The binder covers a largely nonpolar patch on a leucyl aminopeptidase from Hyphomicrobiales, where aliphatic and aromatic side chains on β-strands meet loops containing proline and glycine. A few charged residues lie among them. The sequence shown may be just one domain of the protein.

Target sequence: MAESILPQRQTPKLIVVAAFDRDEEGSLQAVYGPAEQQSEERAIRTAKALAGKHAGAIAWSREANPSIGEYGEPKTLFIGGDVPDME

The binder is a nanobody (VHH), with this starting sequence: EVQLVESGGGLVQPGRSLTLSCAASGSTFLILAMGWYRQAPGKQRELVAAIGLSGINYADSVKGRFTISRDNAKNSIYLQMNSLRPEDTALYYCARIDIYNDSWSYWGQGTQVTVSS

In silico complex, binder last:
């Protein structure tokens, strides 16, 4: 009864890190990821390390419900250096 | 500049197959997910299938009949549509969400799929 009716939905988090360098024309290009991370703590550590080696790095998390095409607002975990602007 | 170009639509008989293609351009390294939506006349646009960092997802109405795939070298996604039914008749849109976007932000012009005798 309870197990078949109750949604067993933890809203999954999608945790992503990317890092960027500039090409010859000055445009940012991804040199790492975007790649999923196992935790927010790991994402922050990874992004900080990448920011020391590249023009910029960023870590996000967001709630994701891909089965219905819904993605929550991105929550910035870390930004260092130059990252692409939003539209 | 971000662009999405769909192709592969057409008129087919029930029970037949079609493959839709969508090629993405513009900063493709930012893509979080791409997918297919469809809109029949007088109805709301609905998700058909999506593929991204968090995996592959299908609407219940197409599971087992449609398959989404991705070719990263071509920045393209494909929708293999088997066992087509008249209810699948719609304008099919490619959609894209990037890592910065709050929601699905880029849309193609659409490719028509018509399933009828």
């Amino acid at each position: 009864m309870a197990e078949s009716i109750l949604p067993q939905r933890q809203t999954p988090k999608l945790i992503v890190v990317a890092a960027f360098d500039r090409d010859e024309e000055g445009s940012l290009q991804a040199v790492y990821g975007p790649a999923e991370q196992q935790s927010e703590e790991r994402a922050i550590r990874t992004a900080k390390a990448l920011a020391g080696k590249h023009a910029g790095a960023i870590a996000w998390s967001r709630e994701a419900n891909p089965s219905i095409g819904e993605y929550g607002e991105p929550k910035t975990l870390f930004i260092g250096g130059d990252v692409p602007d939003m539209e | 500049e971000v662009q999405l170009v769909e192709s592969g639509g057409g008129l087919v008989q029930p029970g037949r197959s079609l493959t839709l293609s969508c090629a993405a351009s513009g900063s493709t390294f930012l893509i979080l997910a791409m997918g297919w939506y469809r809109q029949a006349p007088g109805k709301q646009r609905e998700l058909v299938a999506a593929i991204g960092l968090s995996g592959i997802n299908y609407a219940d109405s197409v599971k087992g009949r449609f398959t989404i795939s991705r070719d990263n070298a071509k920045n393209s996604i494909y929708l293999q549509m088997n066992s087509l039914r008249p209810e699948d008749t719609a304008l099919y849109y490619c959609a894209r969400i990037d890592i910065y976007n709050d929601s699905w932000s880029y849309w193609g012009q659409g490719t028509q799929v018509t399933v009828s005798s």

All structures and binding outcomes here are computed predictions, and none has been checked by experiment. Residues are numbered sequentially along each chain, not by an antibody scheme.

In the starting model, the binder's CDR1 loop reaches target Phe20, Pro84 and Tyr71, CDR2 lies against target Val16, Pro34 and Pro66, and CDR3 meets target Trp60, Arg62 and Tyr71. Each mutant is compared with the parent, meaning the best design up to that point.

## Mutant 1: F29M

Would the F29M mutant, altered in CDR1, be predicted to bind the target more weakly than the parent, or more strongly?

Result: More weakly, most likely. Binder Phe29 rests against target Phe20 and Ala30, whereas the methionine mutant cannot be placed reliably. A flexible chain may be a poor stand-in for a flat ring beside another aromatic residue. The parent is kept.

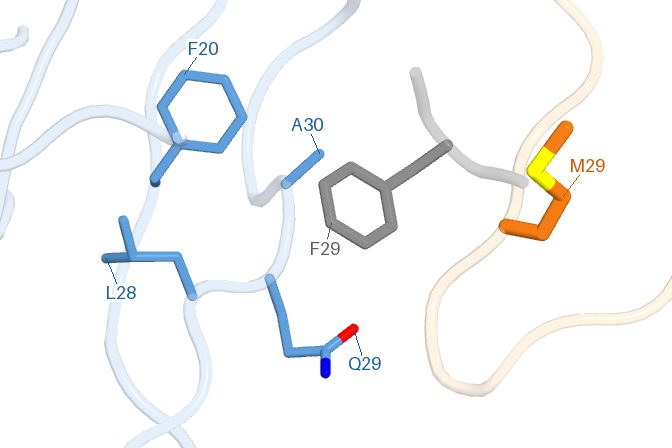
F29M is laid onto the parent's pose, with the old side chain gray, the new one orange and target Phe20, Leu28, Gln29 and Ala30 blue. In every panel, a dashed line is a polar contact in that particular model; some don't hold up in repeat predictions, and the text doesn't count them.

## Mutant 2: F29V

Does the F29V mutant gain or lose predicted affinity compared with the parent, and why?

Result: It loses predicted affinity and is set aside. No dependable model of its complex emerges. Valine is nonpolar but short, so it probably cannot span the surface of target Phe20 and Ala30 that the phenylalanine covers.

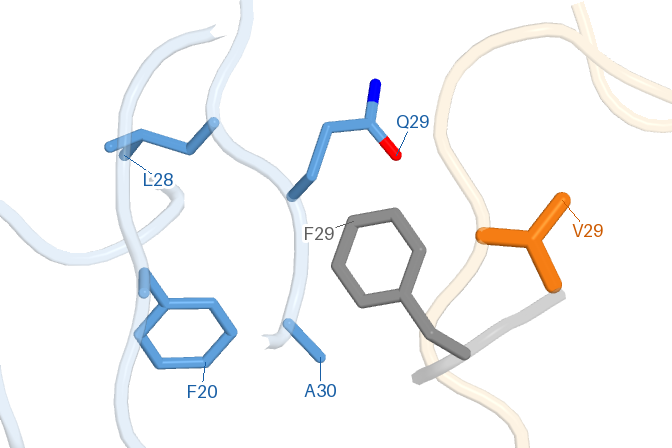
F29V is overlaid on the parent's pose beside target Phe20, Leu28, Gln29 and Ala30.

## Mutant 3: L30D

Does L30D, in CDR1, rate as positive, negative or null for predicted affinity?

Result: Negative, most likely. Binder Leu30 contacts target Pro84, and with aspartate the binding geometry becomes uncertain. A proline ring offers a carboxylate nothing in exchange for the water it sheds, which may account for the loss. The starting design remains the parent.

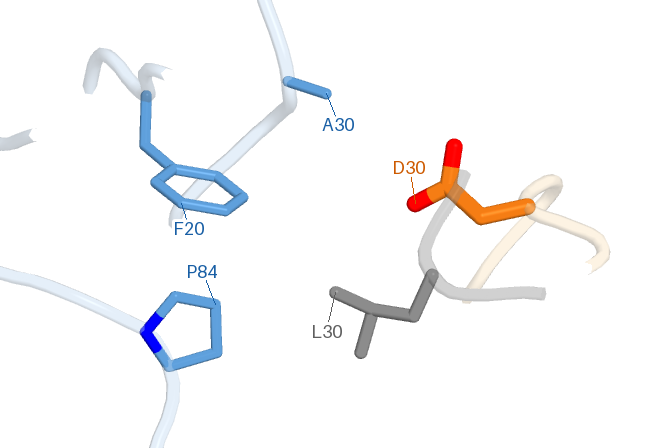
L30D is superimposed on the parent's pose near target Phe20, Ala30 and Pro84.

## Mutant 4: S103G

How does S103G, in CDR3, look for binding?

Result: Promising: predicted binding improves greatly. Binder Ser103 has no consistent target contact, and glycine only grazes target Tyr71 and Gly72, while binder Leu30 loses touch with target Pro84. These contacts do not explain so large a gain. Glycine may allow a backbone turn or a close approach that serine hinders. S103G is carried forward.

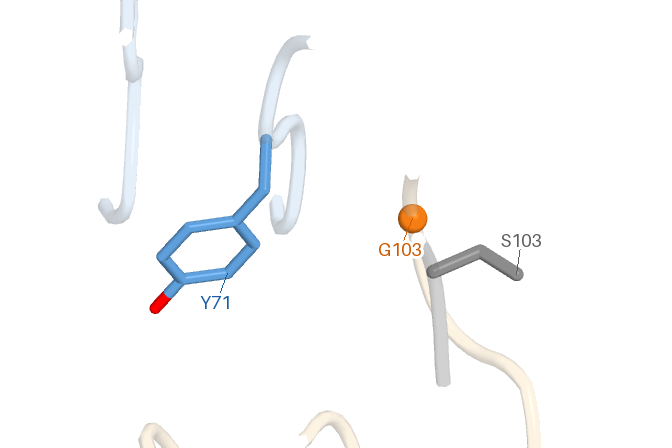
S103G is shown next to target Tyr71.

## Mutant 5: F29M

With Gly103 now in the binder, is the F29M mutant going to bind the target worse?

Result: Yes, far worse in the prediction. In this parent, Phe29 touches target Phe20, Ala30 and Pro84. Methionine keeps those partners and adds target Leu28 and Gln29. Elsewhere, binder Leu30 regains target Pro84 and binder Ile99 leaves target Pro34. Methionine loses in both backgrounds, suggesting that the ring's shape and rigidity matter more than a wider reach. Phe29 stays in the binder.

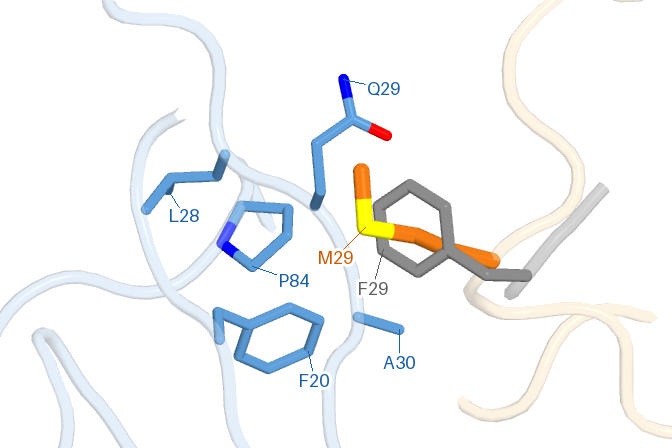
F29M appears among target Phe20, Leu28, Gln29, Ala30 and Pro84.

## Mutant 6: N57R+N101S

Does N57R+N101S, spanning CDR2 and CDR3, favour or disfavour binding to the target?

Result: It strongly disfavours predicted binding and is dropped. Binder Asn57 hydrogen-bonds to the backbone of target Pro66 and lies against target Ser67, while the backbone of binder Asn101 bonds to target Arg62. The mutant has no trustworthy placement. Arginine may be too long for the close polar contact, but neither substitution can be blamed separately.

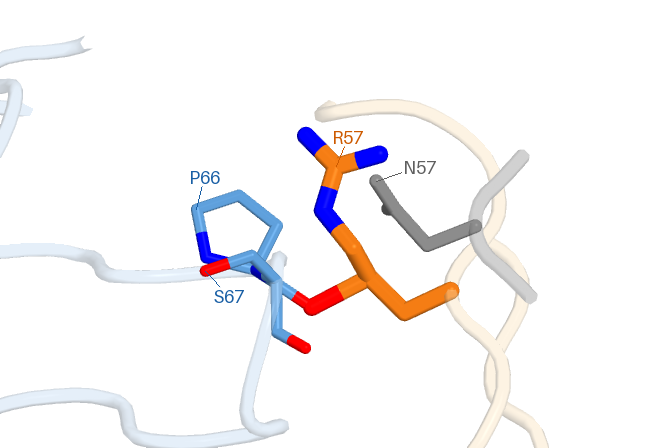
N57R is shown with target Pro66 and Ser67.

## Mutant 7: L53I+W104T

Would L53I+W104T be expected to bind more weakly than the parent, or more strongly?

Result: Much more weakly, most likely. In the parent, CDR2 Leu53 touches target Val16, and CDR3 Trp104 both leans on target Tyr71 and hydrogen-bonds to the backbone of target Gly69. The mutant's position on the target is unresolved. Threonine probably cannot replace the broad indole ring, though altered branching at binder position 53 could contribute. Neither substitution is kept.

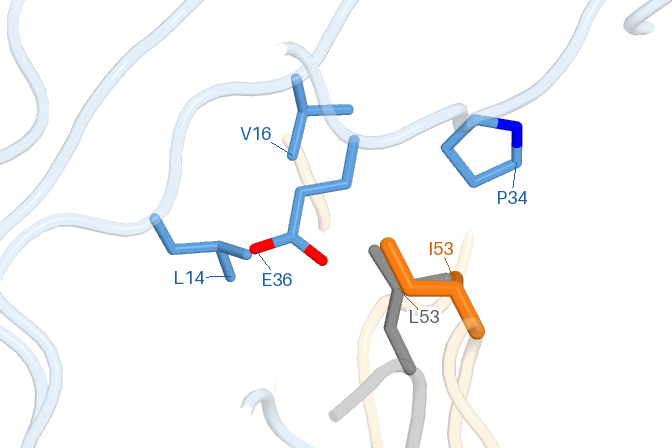
L53I is drawn with target Leu14, Val16, Pro34 and Glu36.

## Mutant 8: D102N

Does D102N, in CDR3, gain or lose affinity relative to the parent?

Result: Neither; predicted affinity is roughly conserved. Binder Asp102 touches target Glu73 and hydrogen-bonds to its backbone, at the price of bringing negative charges together. Asparagine keeps the contact and removes the repulsion, but the hydrogen bond disappears too. The effects plausibly cancel, and the parent retains Asp102.

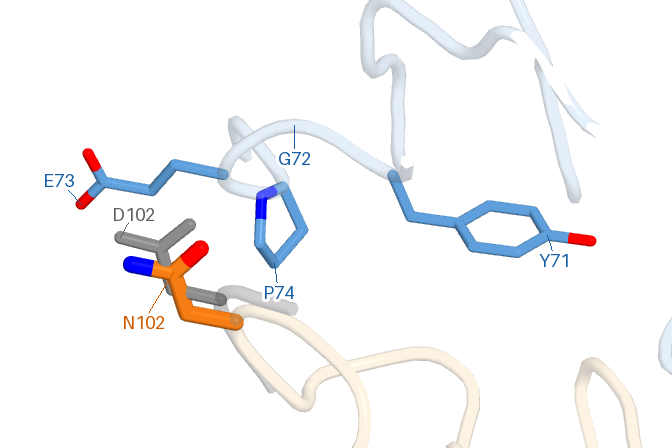
D102N is seen alongside target Tyr71, Gly72, Glu73 and Pro74.

## Mutant 9: I97L

Is I97L, in CDR3, positive, negative or null for predicted affinity?

Result: Strongly negative, most likely. Either isomer contacts target Tyr71, but with leucine at this position, binder Leu32 no longer reaches that tyrosine. Moving a branch point may disturb the way neighbouring side chains fit around the ring, even though size and hydrophobicity hardly change. The binder keeps Ile97.

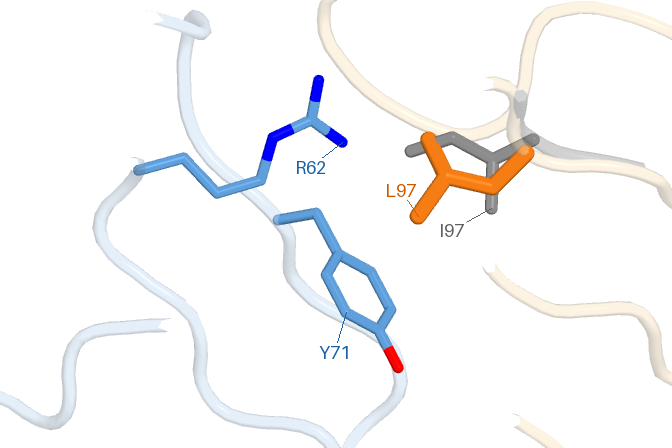
I97L is shown beside target Arg62 and Tyr71.

## Mutant 10: L32W+I97Q

How does L32W+I97Q, in CDR1 and CDR3, look for binding?

Result: Poor; predicted binding deteriorates sharply. Binder Leu32 sits against target Leu14, Arg62 and Tyr71, and binder Ile97 shares that tyrosine. The mutant yields no reliable bound arrangement. Tryptophan may crowd the site, and glutamine may bury an unpaired polar group, but the effects cannot be separated. The parent stands.

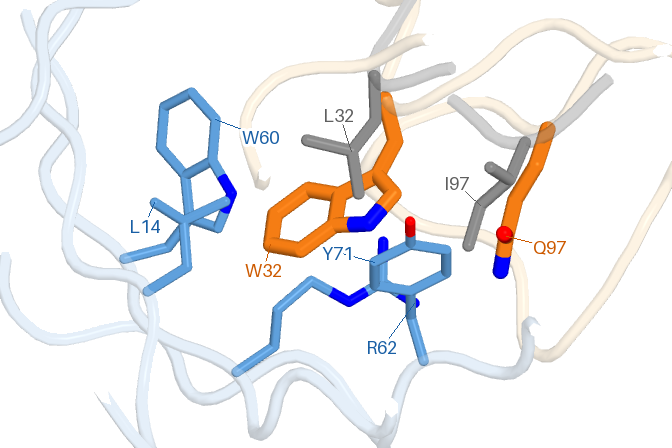
L32W+I97Q is pictured with target Leu14, Trp60, Arg62 and Tyr71.

## Mutant 11: L32K+Y100L

Is the L32K+Y100L mutant going to bind the target worse?

Result: Yes, it is predicted to bind far worse, and it is discarded. In the parent, Leu32 meets target Leu14, Arg62 and Tyr71, and CDR3 Tyr100 covers target Met86. The new contacts cannot be assigned with confidence. Lysine would bring a positive charge near target Arg62, a plausible penalty, while the part played by Y100L is unknown.

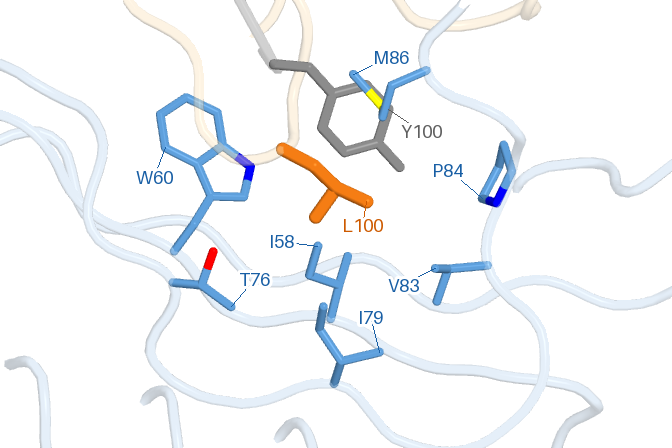
Y100L is shown with target residues including Trp60, Val83, Pro84 and Met86.

## Mutant 12: L32I+Y100V

Does L32I+Y100V favour or disfavour binding?

Result: It favours predicted binding. Binder Ile32 keeps target Leu14 and Tyr71 but gives up Arg62, and binder Val100 still reaches target Met86. Elsewhere, binder Phe29 gains target Met86, the binder's framework Tyr37 forms a hydrogen bond to the backbone of target Gly69, and binder Ile99 loses target Pro34. The compact nonpolar side chains may let the interface settle more favourably, though the credit belongs to the pair. Both are carried forward.

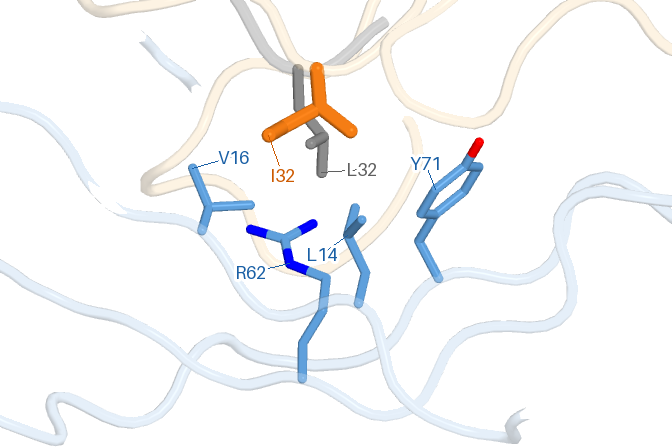
L32I appears with target Leu14, Val16, Arg62 and Tyr71.

## Mutant 13: L53V

Would L53V, in CDR2, be predicted to bind more weakly than the parent, or more strongly?

Result: More strongly, most likely. Binder Leu53 contacts target Val16 and Pro34, whereas valine contacts target Leu14 and Pro34. Binder Ile32 releases target Leu14, and binder Leu30 picks up target Phe20. The shorter side chain seems to suit this nonpolar spot, perhaps by letting CDR1 seat better. L53V joins the parent.

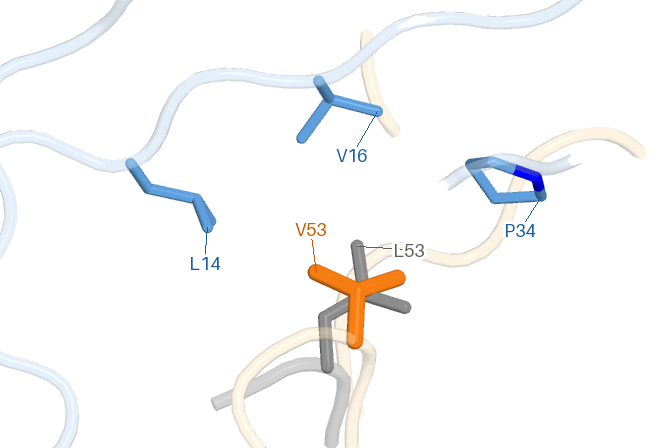
L53V is drawn beside target Leu14, Val16 and Pro34.

## Mutant 14: V53F

Does the V53F mutant gain or lose affinity compared with the parent?

Result: It loses a great deal of predicted affinity. Phenylalanine retains valine's contacts with target Leu14 and Pro34 and adds target Val16, but the hydrogen bond from binder Tyr37 to target Gly69 is lost. The bulky ring may prop the binder away from the target elsewhere, outweighing the added local contact. Valine is retained.

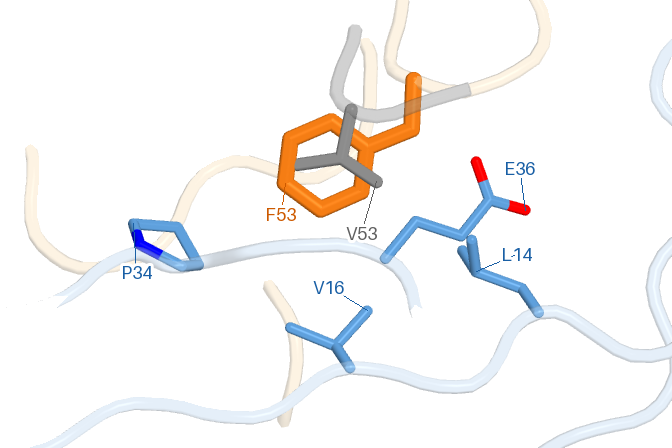
V53F is seen with target Leu14, Val16, Pro34 and Glu36.

## Mutant 15: G103S

Does G103S rate as positive, negative or null for predicted affinity?

Result: Strongly negative, most likely. Binder Gly103 only brushes target Arg62, Tyr71 and Gly72, yet restoring serine leaves the complex without a well-defined geometry. This agrees with mutant 4 and suggests that the position needs either empty space or glycine's backbone freedom. Glycine stays.

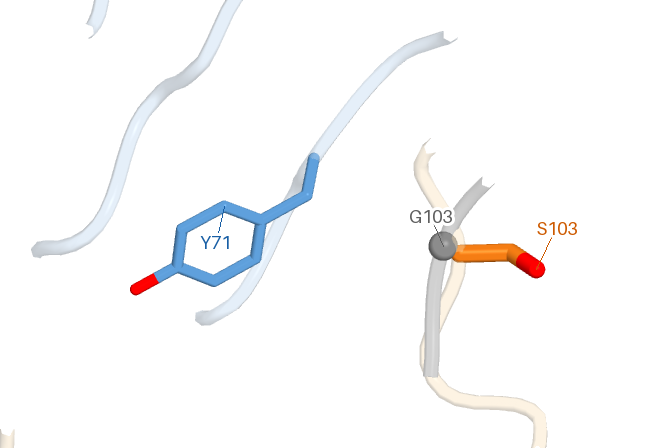
G103S is laid onto the parent's pose next to target Tyr71.

## Mutant 16: N101L

How does N101L, in CDR3, look for binding?

Result: Poor; modelled binding falls steeply, and asparagine is kept. The backbone hydrogen bond from binder position 101 to target Arg62 survives, and binder Asp98 gains a backbone bond to the same arginine. However, binder Leu30 loses target Pro34 and Trp60, and binder Asn57 loses its bond to target Pro66. The local contacts do not explain the drop. Leucine may reshape CDR3 and so displace the other loops.

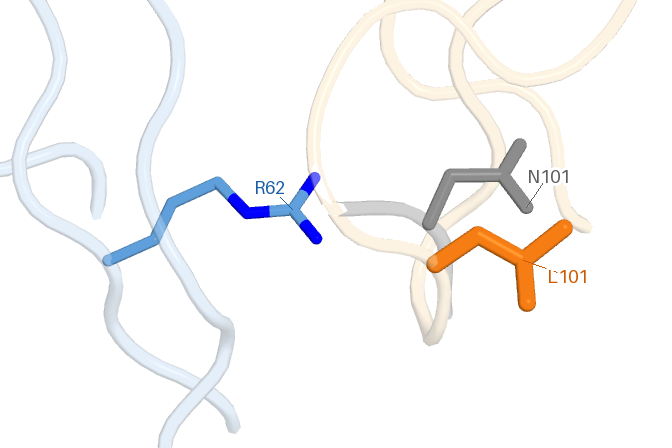
N101L is shown near target Arg62.

## Mutant 17: F29Y+W104M

Is the F29Y+W104M mutant going to bind the target worse?

Result: Yes, far worse by prediction, so the parent is unchanged. Binder Tyr29 keeps target Phe20 and Pro84 but misses Met86. Binder Met104 makes no lasting contact, forfeiting tryptophan's bond to target Gly69 and its packing against target Tyr71. Binder Ile32 also leaves that tyrosine, binder Leu30 trades target Pro34 and Trp60 for Pro84, and binder Tyr37 and Leu47 come to rest against target Gly69. Losing the indole is a plausible cause, although the added hydroxyl may also cost something.

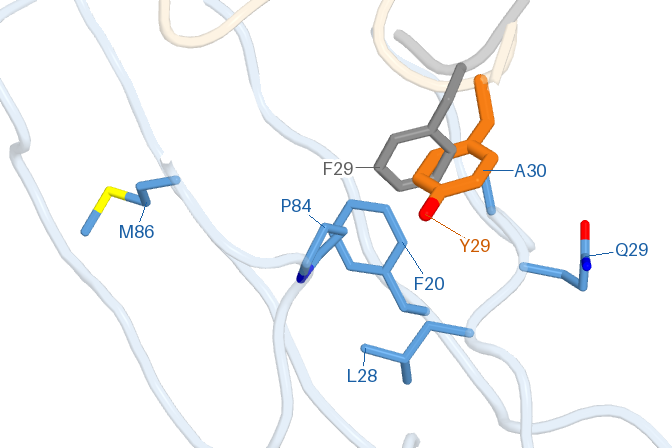
F29Y is pictured with target residues including Phe20, Ala30, Pro84 and Met86.

## Mutant 18: F29R+I32M

Does F29R+I32M, within CDR1, favour or disfavour binding?

Result: It heavily disfavours predicted binding and is not adopted. Binder Arg29 holds on to target Pro84 but loses Phe20 and Met86, while binder Met32 adds target Leu14 and Arg62 to the contact with Tyr71. Binder Val100 gains target Trp60, but binder Leu30 loses target Pro34 and binder Asn57 loses its bond to target Pro66. A charge in place of the phenyl ring probably suits this nonpolar patch badly, though I32M is not tested alone.

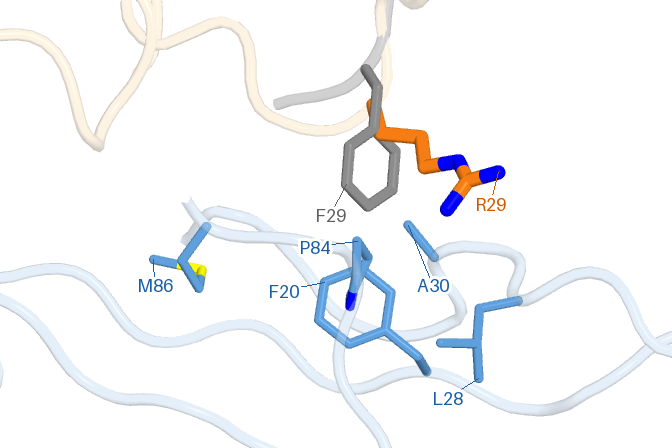
F29R is shown among target Phe20, Leu28, Ala30, Pro84 and Met86.

## The best design

The best design of the series is mutant 13, which carries L32I+L53V+Y100V+S103G relative to the start. It is predicted to bind far better than the starting design, and its interface is modelled with confidence.

Final sequence: EVQLVESGGGLVQPGRSLTLSCAASGSTFLIIAMGWYRQAPGKQRELVAAIGVSGINYADSVKGRFTISRDNAKNSIYLQMNSLRPEDTALYYCARIDIVNDGWSYWGQGTQVTVSS

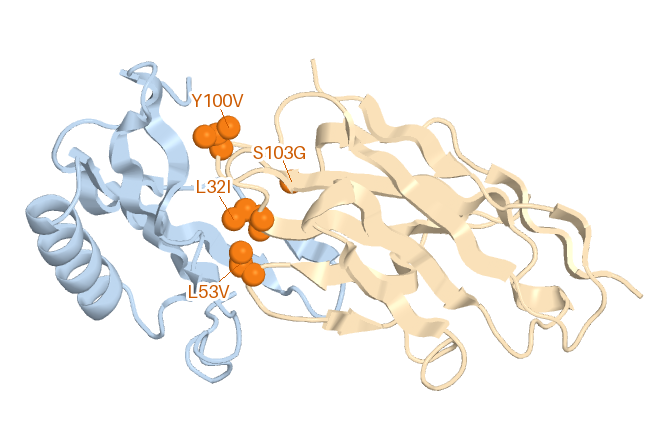
The final complex shows the target in pale blue and the binder in pale orange, with the side chains that differ from the start as orange spheres.

## What this target wants from a binder

The predictions favour aromatic anchors supported by compact nonpolar side chains. Binder Phe29 covers target Phe20, Pro84 and Met86, and binder Leu30 extends that patch to target Pro34 and Trp60. Binder Ile32, Ile97 and Trp104 gather around target Tyr71, while binder Ile99 lies on target Val16 and Trp60. Valine is preferred at binder position 53, facing target Leu14 and Pro34, and glycine at binder position 103. Binder Ile32 and Val100, the latter on target Met86, are supported only as a pair, and the evidence for binder Trp104 and Asn57 also comes from double mutants.

The favoured polar contacts rely on backbone atoms. Binder Tyr37 and Trp104 bond to the main chain of target Gly69, binder Asn57 to that of target Pro66, and the backbones of binder Ile99 and Asn101 to target Arg62. Binder position 102 accepts aspartate or asparagine about equally.

On the binder, the predictions argue against giving up the ring at 29, adding charge at the nonpolar positions 29, 30 and 32, placing a bulky ring at 53, using leucine at 97 or 101, and restoring serine at 103. They favour side chains that fit without disturbing their neighbours, even when an alternative touches more of the target.